# Designing a minibinder against a replication protein O domain

The target is the bacteriophage lambda Replication protein O N-terminal domain-containing protein from Paenibacillus.

Target sequence: MMESDKNLEFPNEVVDFLGKRIPKEMIDVFTVIWNYRKDGINWTELTKTVGDRYKVEKALLVLETIGFVSVESTINKREKKYIPDETRGLQLAKFIRSQKEQPASEEPGYQE

Starting binder sequence: NRVRRYLRFVRRALRRVKREMAKKKPDKETKELLRFILILLKKYLRYLEKKMPGQLSKEQKKEIKDMIKEIKKLLQ

Predicted complex (target, then binder):
Amino acid sequence: MMESDKNLEFPNEVVDFLGKRIPKEMIDVFTVIWNYRKDGINWTELTKTVGDRYKVEKALLVLETIGFVSVESTINKREKKYIPDETRGLQLAKFIRSQKEQPASEEPGYQE
Amino acid sequence: NRVRRYLRFVRRALRRVKREMAKKKPDKETKELLRFILILLKKYLRYLEKKMPGQLSKEQKKEIKDMIKEIKKLLQ
């Protein structure tokens, strides 16, 4: 079952449409998970970093269900770690980066 | 068989949302999930019909349309 979803990507226009509709607070939760993608992040550290258990709970429901975040268990199954999906998580991360680089990149932040 | 994998993914997502709805009253986030699934179905159907004609069987088109109807009903 998991193998059939492993490298399933969305069409770019779907990612663009979904990314524009996902609330900013859920994008912020995804960004934290993205920043910890090398090792994954557990529930405790994720909620501490975000600062709001309710926001994390809601964001995880959305992000996992539509496939941008995956859950892995540790070897002993005592801890769950959240990571971005290898394919679809990268698609969302690229979308987020494209939105950040557009708004301020051409403004003269160095105004003299 | 990318279409088959995509439809299985979407079916699983819809099943998860329906389980959440059975546990408690649908909230704003649950309704947004239904809308996201609807987007996946509609945009992917349009993408396949336009960019890859012939990739959808009659049975697959019917399944997509049935899921769209179900989601719209659940959103009421």

All structures and effects on binding here are computed predictions, presumably reasonable guesses but not measurements.

## The contact faces of helices 1 and 2

What does Glu20→Ser + Ile39→Leu do to the starting binder? Glu20, in helix 1, rests against target Leu61, and Ile39, in helix 2, against target Phe17. The pair ranks far lower and is dropped. No reliable placement on the target emerges, so there are no new contacts to interpret, and either edit could be responsible.

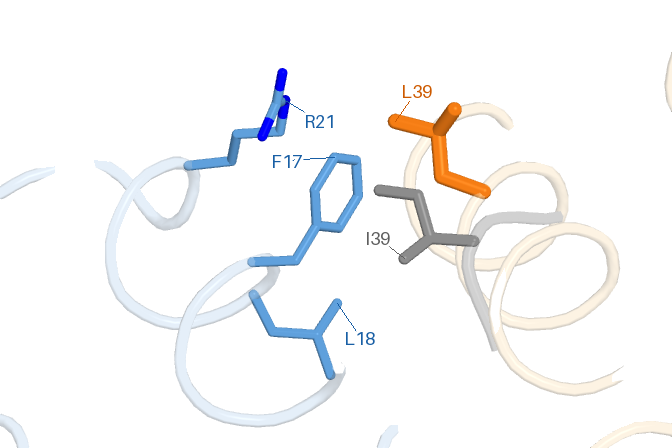
Ile39→Leu beside target Phe17, Leu18 and Arg21, with the old side chain gray, the new one orange and target residues blue. In every panel, a dashed line is a polar contact in that particular model; the text counts only contacts that most of the models share.

How does the binder fare with Ala13→Met + Tyr47→Phe? Ala13 in helix 1 just grazes target Thr65, while Tyr47 in helix 2 lies on target Pro11. Predicted binding is essentially unchanged, and the starting design stays. Met13 meets target Thr65 and Ile66, and Phe47 covers target Pro11 and Glu13. Binder Phe9 loses its own contact with Ile66, however, so gains and losses may cancel.

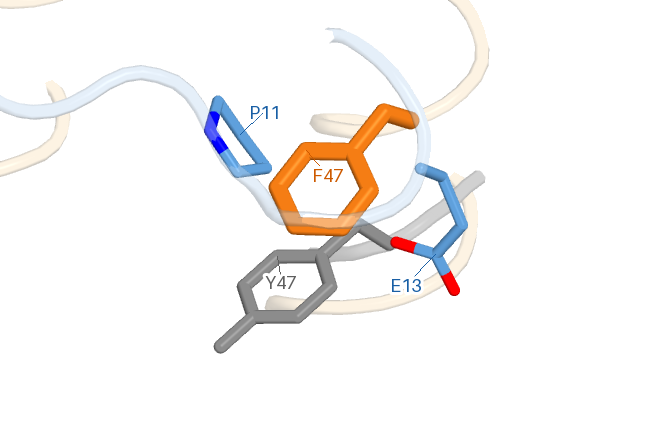
Tyr47→Phe with target Pro11 and Glu13.

What follows from Val17→Gln + Lys24→Glu? Binder Val17, in helix 1, brushes target Thr65, and Lys24, in the following loop, sits near the like charge of target Lys58. Predicted affinity decreases sharply, and neither edit is kept. The complex cannot be modelled with confidence. Reversing the charge should in principle ease repulsion, so losing the nonpolar valine may be the cost, but the trial does not separate the edits.

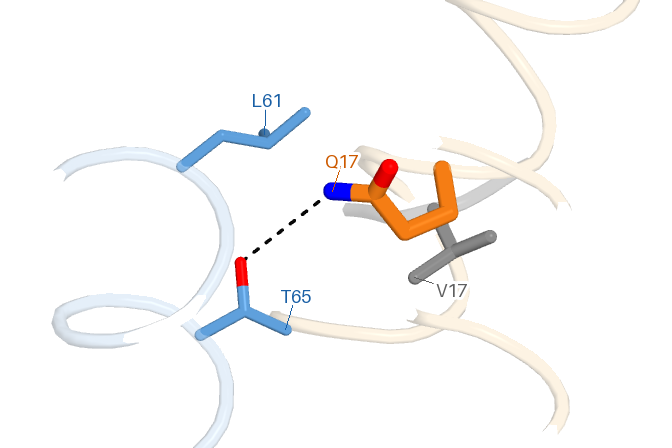
Val17→Gln near target Leu61 and Thr65.

Does Arg35→Lys make a difference? This arginine in binder helix 2 only skims target Arg21. The design ranks about the same, so arginine stays. Lys35 has no lasting target contact; elsewhere, binder Tyr6 gains a hydrogen bond to the backbone of target Glu9, and binder Phe9 leaves target Leu8. Exchanging positive side chains at so marginal a contact probably matters little.

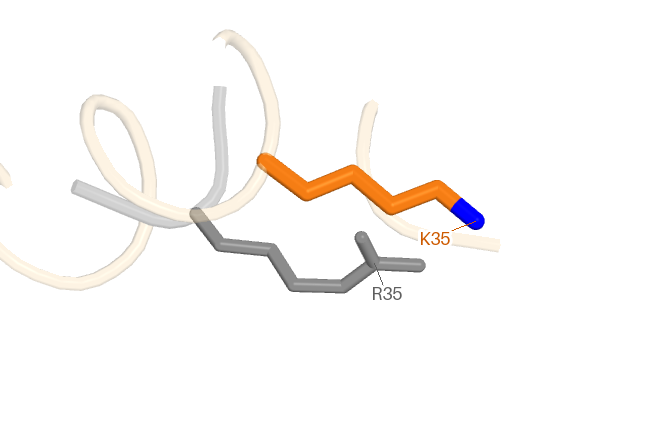
Arg35→Lys, with the old binder overlaid on the new pose and no target residue near enough to draw.

What happens with Arg2→Phe, at the start of binder helix 1? Arg2 makes glancing contact with target Leu8 and Glu9. Predicted affinity is lower, and the edit is set aside. Phe2 does settle against Leu8, so the new contact does not explain the decline. A positive side chain may suit the neighborhood of acidic Glu9 better than an oily ring.

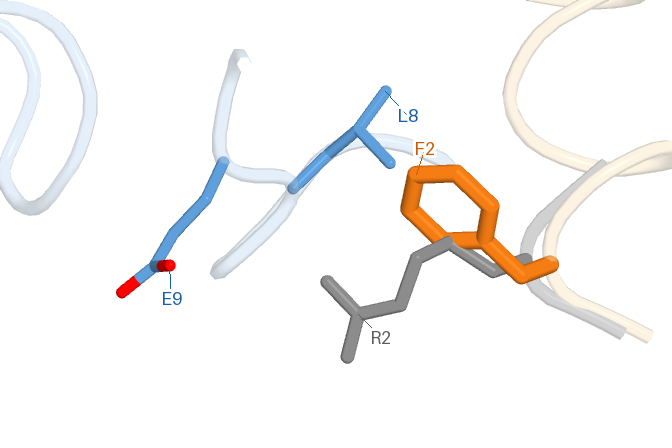
Arg2→Phe next to target Leu8 and Glu9.

How does Ala13→Leu compare with the starting design? The binder's small alanine scarcely reaches target Thr65. With leucine, predicted binding is greatly reduced, so alanine remains. Leu13 presses on Thr65, but binder Arg16 loses its hydrogen bond to that residue, and binder Phe9 and Phe36 lose target Ile66 and Leu18, respectively. Since methionine is tolerated here alongside Tyr47→Phe, size alone seems an unlikely cause. Leucine's branched shape may fit less readily than a flexible, unbranched chain.

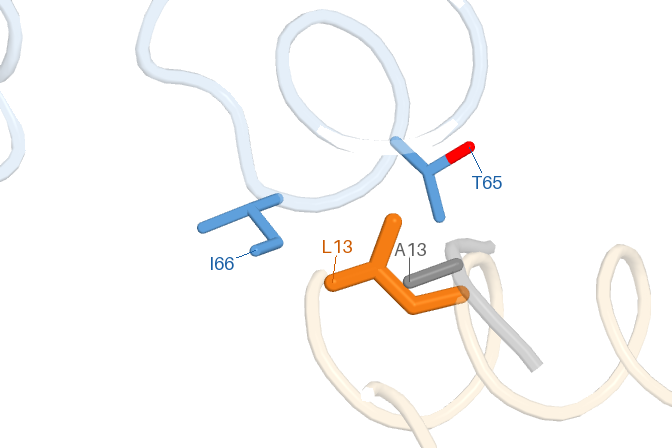
Ala13→Leu beside target Thr65 and Ile66.

Where does Glu20→Thr + Lys43→Ile leave the binder? Glu20 leans on target Leu61, and Lys43, in helix 2, lies across target Val14 and Phe17. This design ranks far lower and is discarded. Ile43 keeps the lysine's partners, but Thr20 hardly reaches Leu61. Binder Arg16 loses its hydrogen bond to target Thr65, and binder Asp27 its salt bridge to target Lys58. Both trials that shorten Glu20 fare badly, suggesting that its reach or charge matters, though neither isolates it.

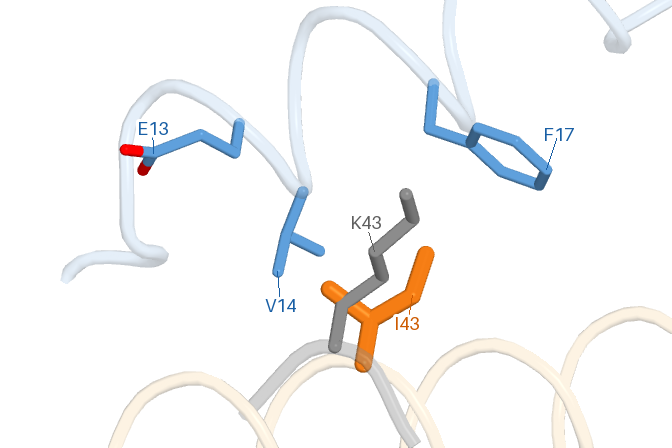
Lys43→Ile with target Glu13, Val14 and Phe17.

## Along helix 2

What is the effect of Leu40→Phe? In the middle of binder helix 2, Leu40 sits among target Phe10, Val14 and Leu18. Predicted affinity increases, and this becomes the best design so far. Phe40 contacts target Val14, Phe17, Leu18 and Ile66, so the broader ring probably fills this hydrophobic patch more completely.

Other binder residues adjust. Tyr6 gains target Pro11, Phe9 and Phe36 lose target Leu8 and Leu18, respectively, and Arg16 moves its hydrogen bond from target Thr65 to the backbone of target Glu64.

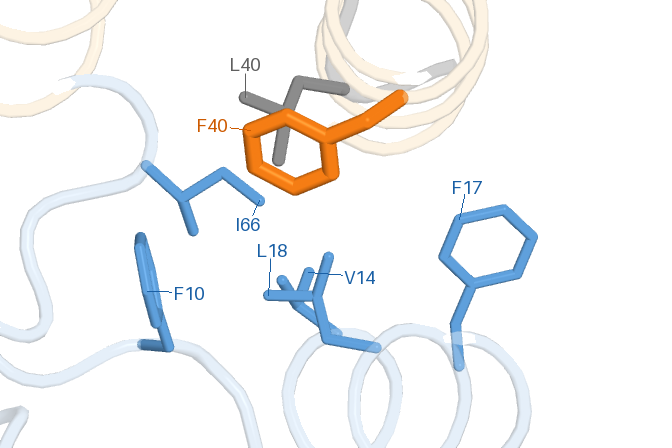
Leu40→Phe among target Phe10, Val14, Phe17, Leu18 and Ile66, with the old binder overlaid on the new pose.

With Phe40 in place, what does Tyr6→Phe + Leu33→Glu do? Tyr6, in binder helix 1, touches target Leu8 and Pro11 and hydrogen-bonds to the backbone of target Glu9. Leu33, in helix 2, nestles against target Met26, Lys58 and Val62. Predicted affinity is far lower, and both edits are dropped. Phe6 retains only Leu8, while Glu33 keeps the leucine's neighbors, and packing shifts around binder Phe36 and Phe40. Losing the tyrosine hydroxyl, placing a charge against nonpolar side chains, or both could account for the fall.

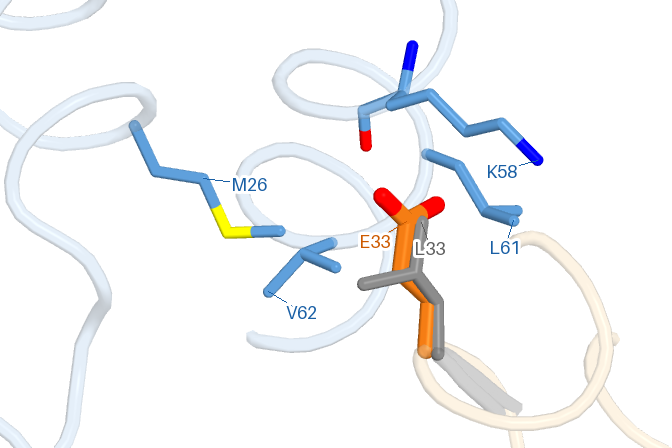
Leu33→Glu with target Met26, Lys58, Leu61 and Val62.

How does the charge reversal Lys51→Glu play out? Lys51, late in binder helix 2, is only just in contact with target Glu13. The ranking hardly moves, and lysine is retained. Glu51 finds no steady partner, while binder Tyr6 loses target Pro11 and binder Arg16 loses its backbone hydrogen bond to target Glu64. The position seems too peripheral for its charge to count for much.

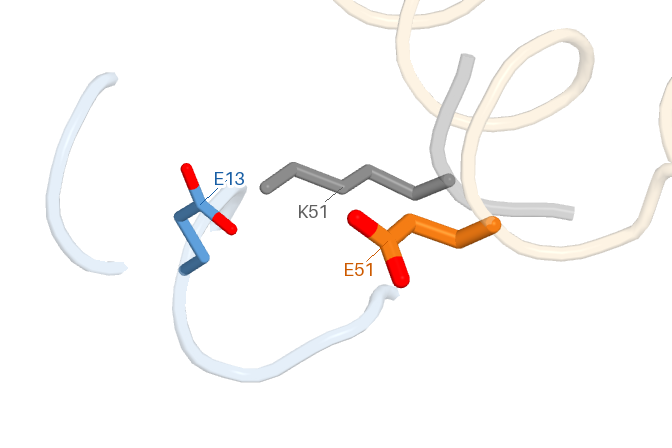
Lys51→Glu near target Glu13.

What comes of Ile39→Arg + Lys42→Arg? In the best design so far, neither of these helix 2 residues holds a steady contact with the target. Predicted binding is improved, and both edits are carried forward with Phe40. The arginines have no lasting target partners either. Binder Phe9 regains target Leu8, but other contacts go, including the salt bridge from binder Arg8 to target Asp5. The contacts do not explain the gain, and neither edit can be credited alone.

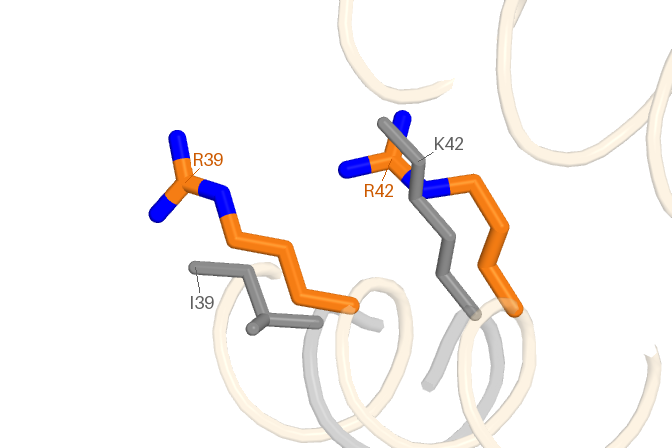
Ile39→Arg + Lys42→Arg, with no target residue close enough to show.

How does this new design respond to Leu33→Gln + Tyr47→Thr? Binder Leu33 touches target Met26, Lys58 and Val62, and binder Tyr47 covers target Pro11 and Glu13. Predicted affinity stays about level, and the pair is not adopted. Gln33 hydrogen-bonds to the backbone of target Lys58 and contacts that residue, Leu61 and Val62, while Thr47 meets target Pro11 and Val14.

The binder also shifts: its Phe9 loses target Leu8, Phe10 and Ile66, while its Tyr6 picks up target Phe10, Ile66 and Arg88, perhaps in compensation. A neutral polar residue thus appears tolerable at position 33, at least in this pairing.

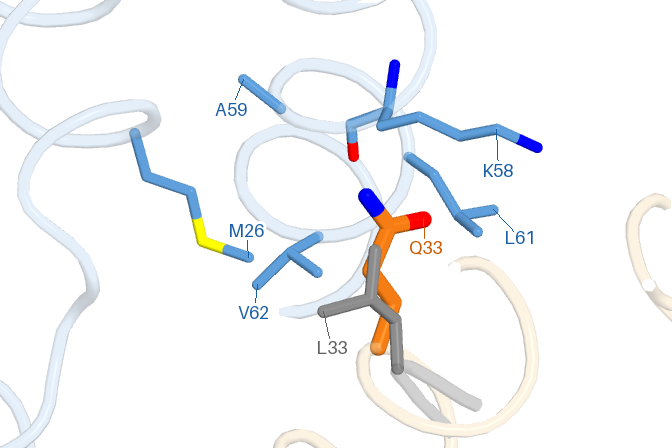
Leu33→Gln among target Met26, Lys58, Ala59, Leu61 and Val62.

## Helix 3 and the end of helix 2

Does Glu59→Ala alter the prediction? Glu59 lies in binder helix 3 and has no consistent target partner. Predicted binding is effectively unchanged, so glutamate stays. Alanine makes no steady contact either, which suggests that the interface does not depend on this charge.

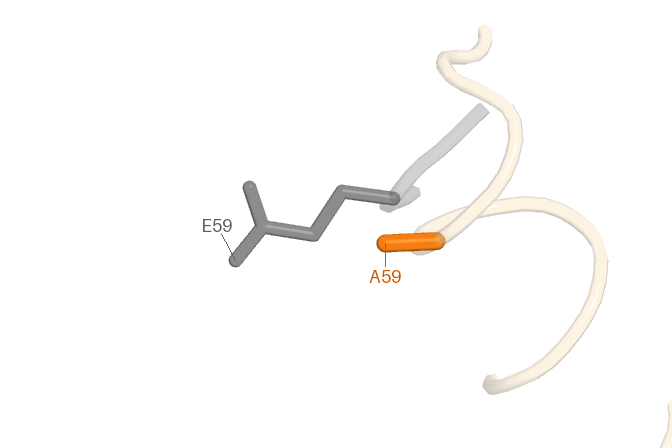
Glu59→Ala, with no target residue within drawing range.

What about Asp66→Asn, farther along binder helix 3? Asp66 has no regular contact with the target. The variant ranks about level with the best design so far and is not kept. Asn66 also stays unengaged. Binder Arg12 loses its hydrogen bond to the backbone of target Glu3, apparently at little cost.

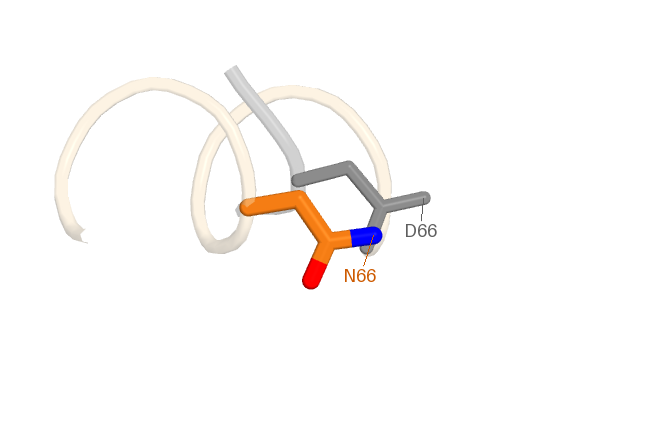
Asp66→Asn, with no target residue near enough to appear.

What does Lys50→Arg bring to binder helix 2? Lys50 forms no stable target contact. Predicted affinity is about the same, and lysine stays. Arg50 gains no partner, while binder Arg12 trades its hydrogen bond to the backbone of target Glu3 for one to target Ser4. Keeping the same charge away from the contact surface probably changes little.

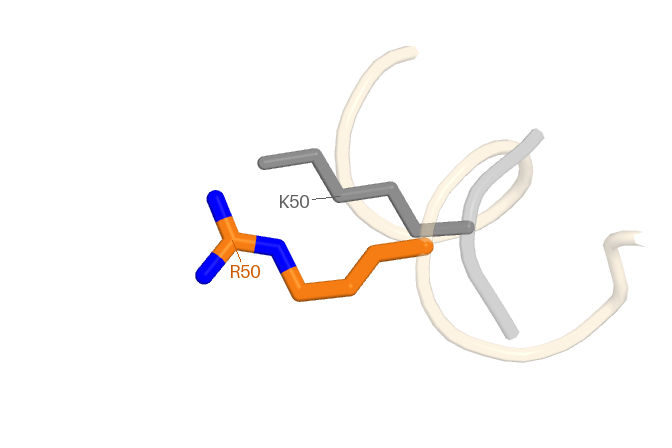
Lys50→Arg, with the target too distant to draw.

## The start of helix 2 and the face of helix 1

What happens when Thr30→Leu is made early in binder helix 2? Thr30 hydrogen-bonds to target Lys58. Predicted affinity decreases steeply, and the edit is rejected. Leu30 only brushes target Lys58 and Leu61. Binder Glu29 gains a salt bridge to Lys58, but binder Leu34, Phe9 and Arg12 lose contacts with target Leu61, Leu8 and Glu3, respectively. Leucine has no hydroxyl to replace the threonine's bond, and its bulk may disturb how the helices sit.

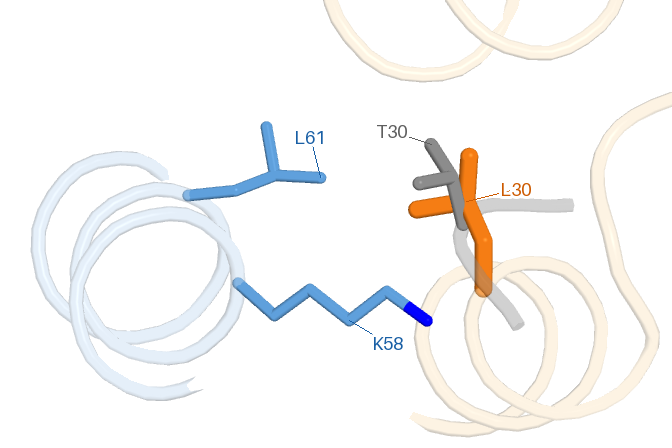
Thr30→Leu beside target Lys58 and Leu61.

How does Arg12→Lys + Tyr47→Trp turn out? Arg12, in binder helix 1, lies against target Glu3, hydrogen-bonds to its backbone and forms a salt bridge with target Asp5. Binder Tyr47 rests on target Pro11 and Glu13. Predicted binding is roughly unchanged, and neither edit is taken up. Lys12 keeps only the salt bridge, and Trp47 merely grazes Glu13. Positive charge may be what matters at position 12, while the packing at position 47 seems less important.

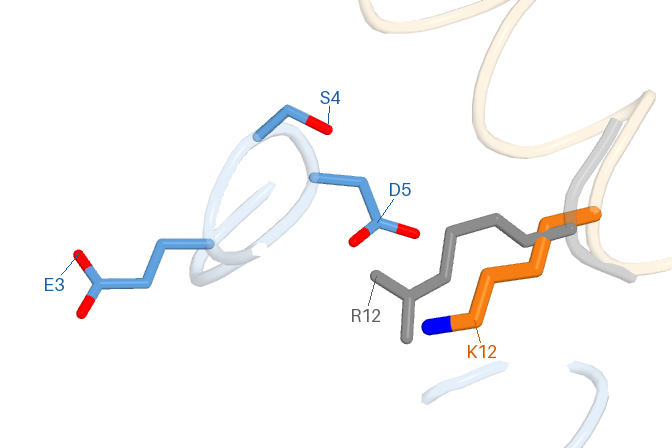
Arg12→Lys with target Glu3, Ser4 and Asp5.

What does Arg16→Thr change? Arg16, in binder helix 1, stretches over target Glu64 and Thr65 and forms a salt bridge with the glutamate. The design ranks about the same, so arginine remains. Thr16 touches only Thr65. The salt bridge may contribute little overall, as often happens when water can satisfy both charges.

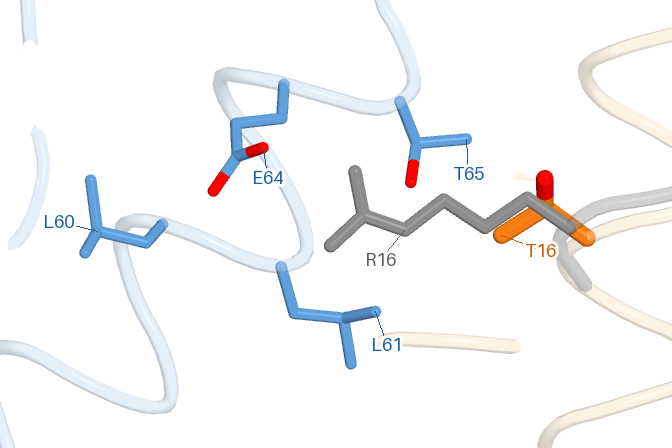
Arg16→Thr near target Leu60, Leu61, Glu64 and Thr65.

What is the result of Phe9→Asn? The ring of Phe9, in binder helix 1, sits against target Leu8, Phe10 and Ile66. Predicted binding is reduced, and phenylalanine stays. Asn9 hydrogen-bonds to target Asn7, Arg88 and the backbone of Leu8. Binder Ala13 gains contact with target Thr65, while binder Arg12 loses its bond to target Glu3. The new polar bonds probably cannot repay the loss of a ring covering hydrophobic surface.

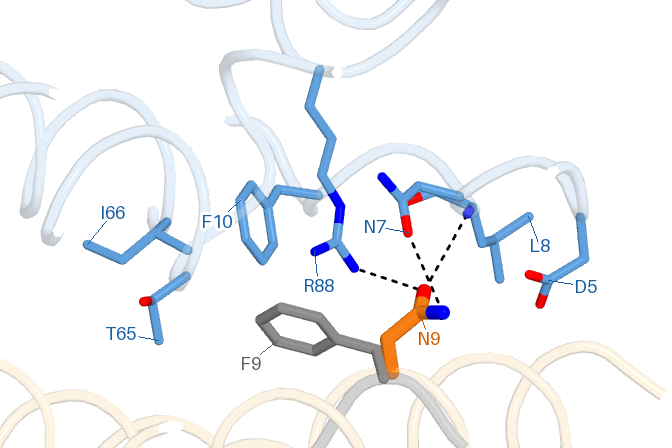
Phe9→Asn with target residues including Asn7, Leu8, Phe10, Ile66 and Arg88.

## The whole interface

The best design overall carries Ile39→Arg + Leu40→Phe + Lys42→Arg. It ranks far higher than the start, and its interface is predicted with confidence.

Final binder sequence: NRVRRYLRFVRRALRRVKREMAKKKPDKETKELLRFILRFLRKYLRYLEKKMPGQLSKEQKKEIKDMIKEIKKLLQ

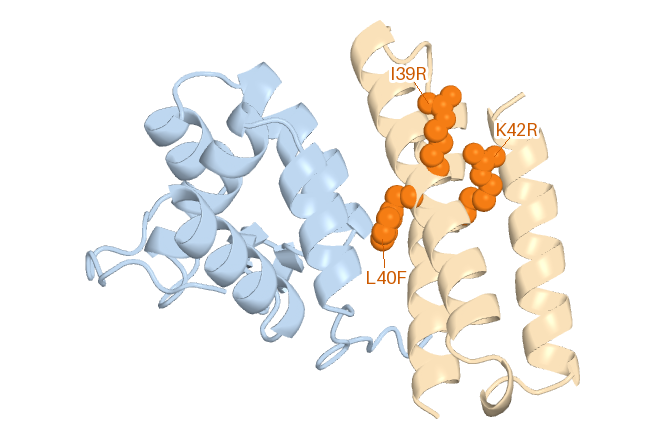
The final complex, with the target pale blue, the binder pale orange and the side chains that differ from the start as orange spheres.

The predictions favor aromatic side chains on this target's hydrophobic surface. Binder Phe40, against target Val14, Phe17, Leu18 and Ile66, outranks leucine, and binder Phe9, against target Leu8, Phe10 and Ile66, outranks asparagine. Binder Leu34, Phe36, Ile37 and Tyr44 extend the modelled packing, though no trial tests them. Around target Lys58, the predictions favor a small hydrogen-bonding residue such as threonine at binder position 30, with binder Asp27 supplying a salt bridge nearby.

Paired edits give weaker guidance. They favor keeping binder Tyr6, Val17, Glu20 and Lys43, an uncharged residue at position 33 and perhaps a positive one at position 12. Arginines at positions 39 and 42 raise predicted affinity together, for no evident reason. Binder positions 16, 35, 47, 50, 51, 59 and 66 accept the substitutions tried with little effect.

The predictions argue against leucine at binder positions 13 and 30, phenylalanine at position 2, a small polar residue at position 9 and possibly a negative charge at position 33. They favor side chains that fit the target's hydrophobic patches while leaving the polar contacts around its Lys58 intact.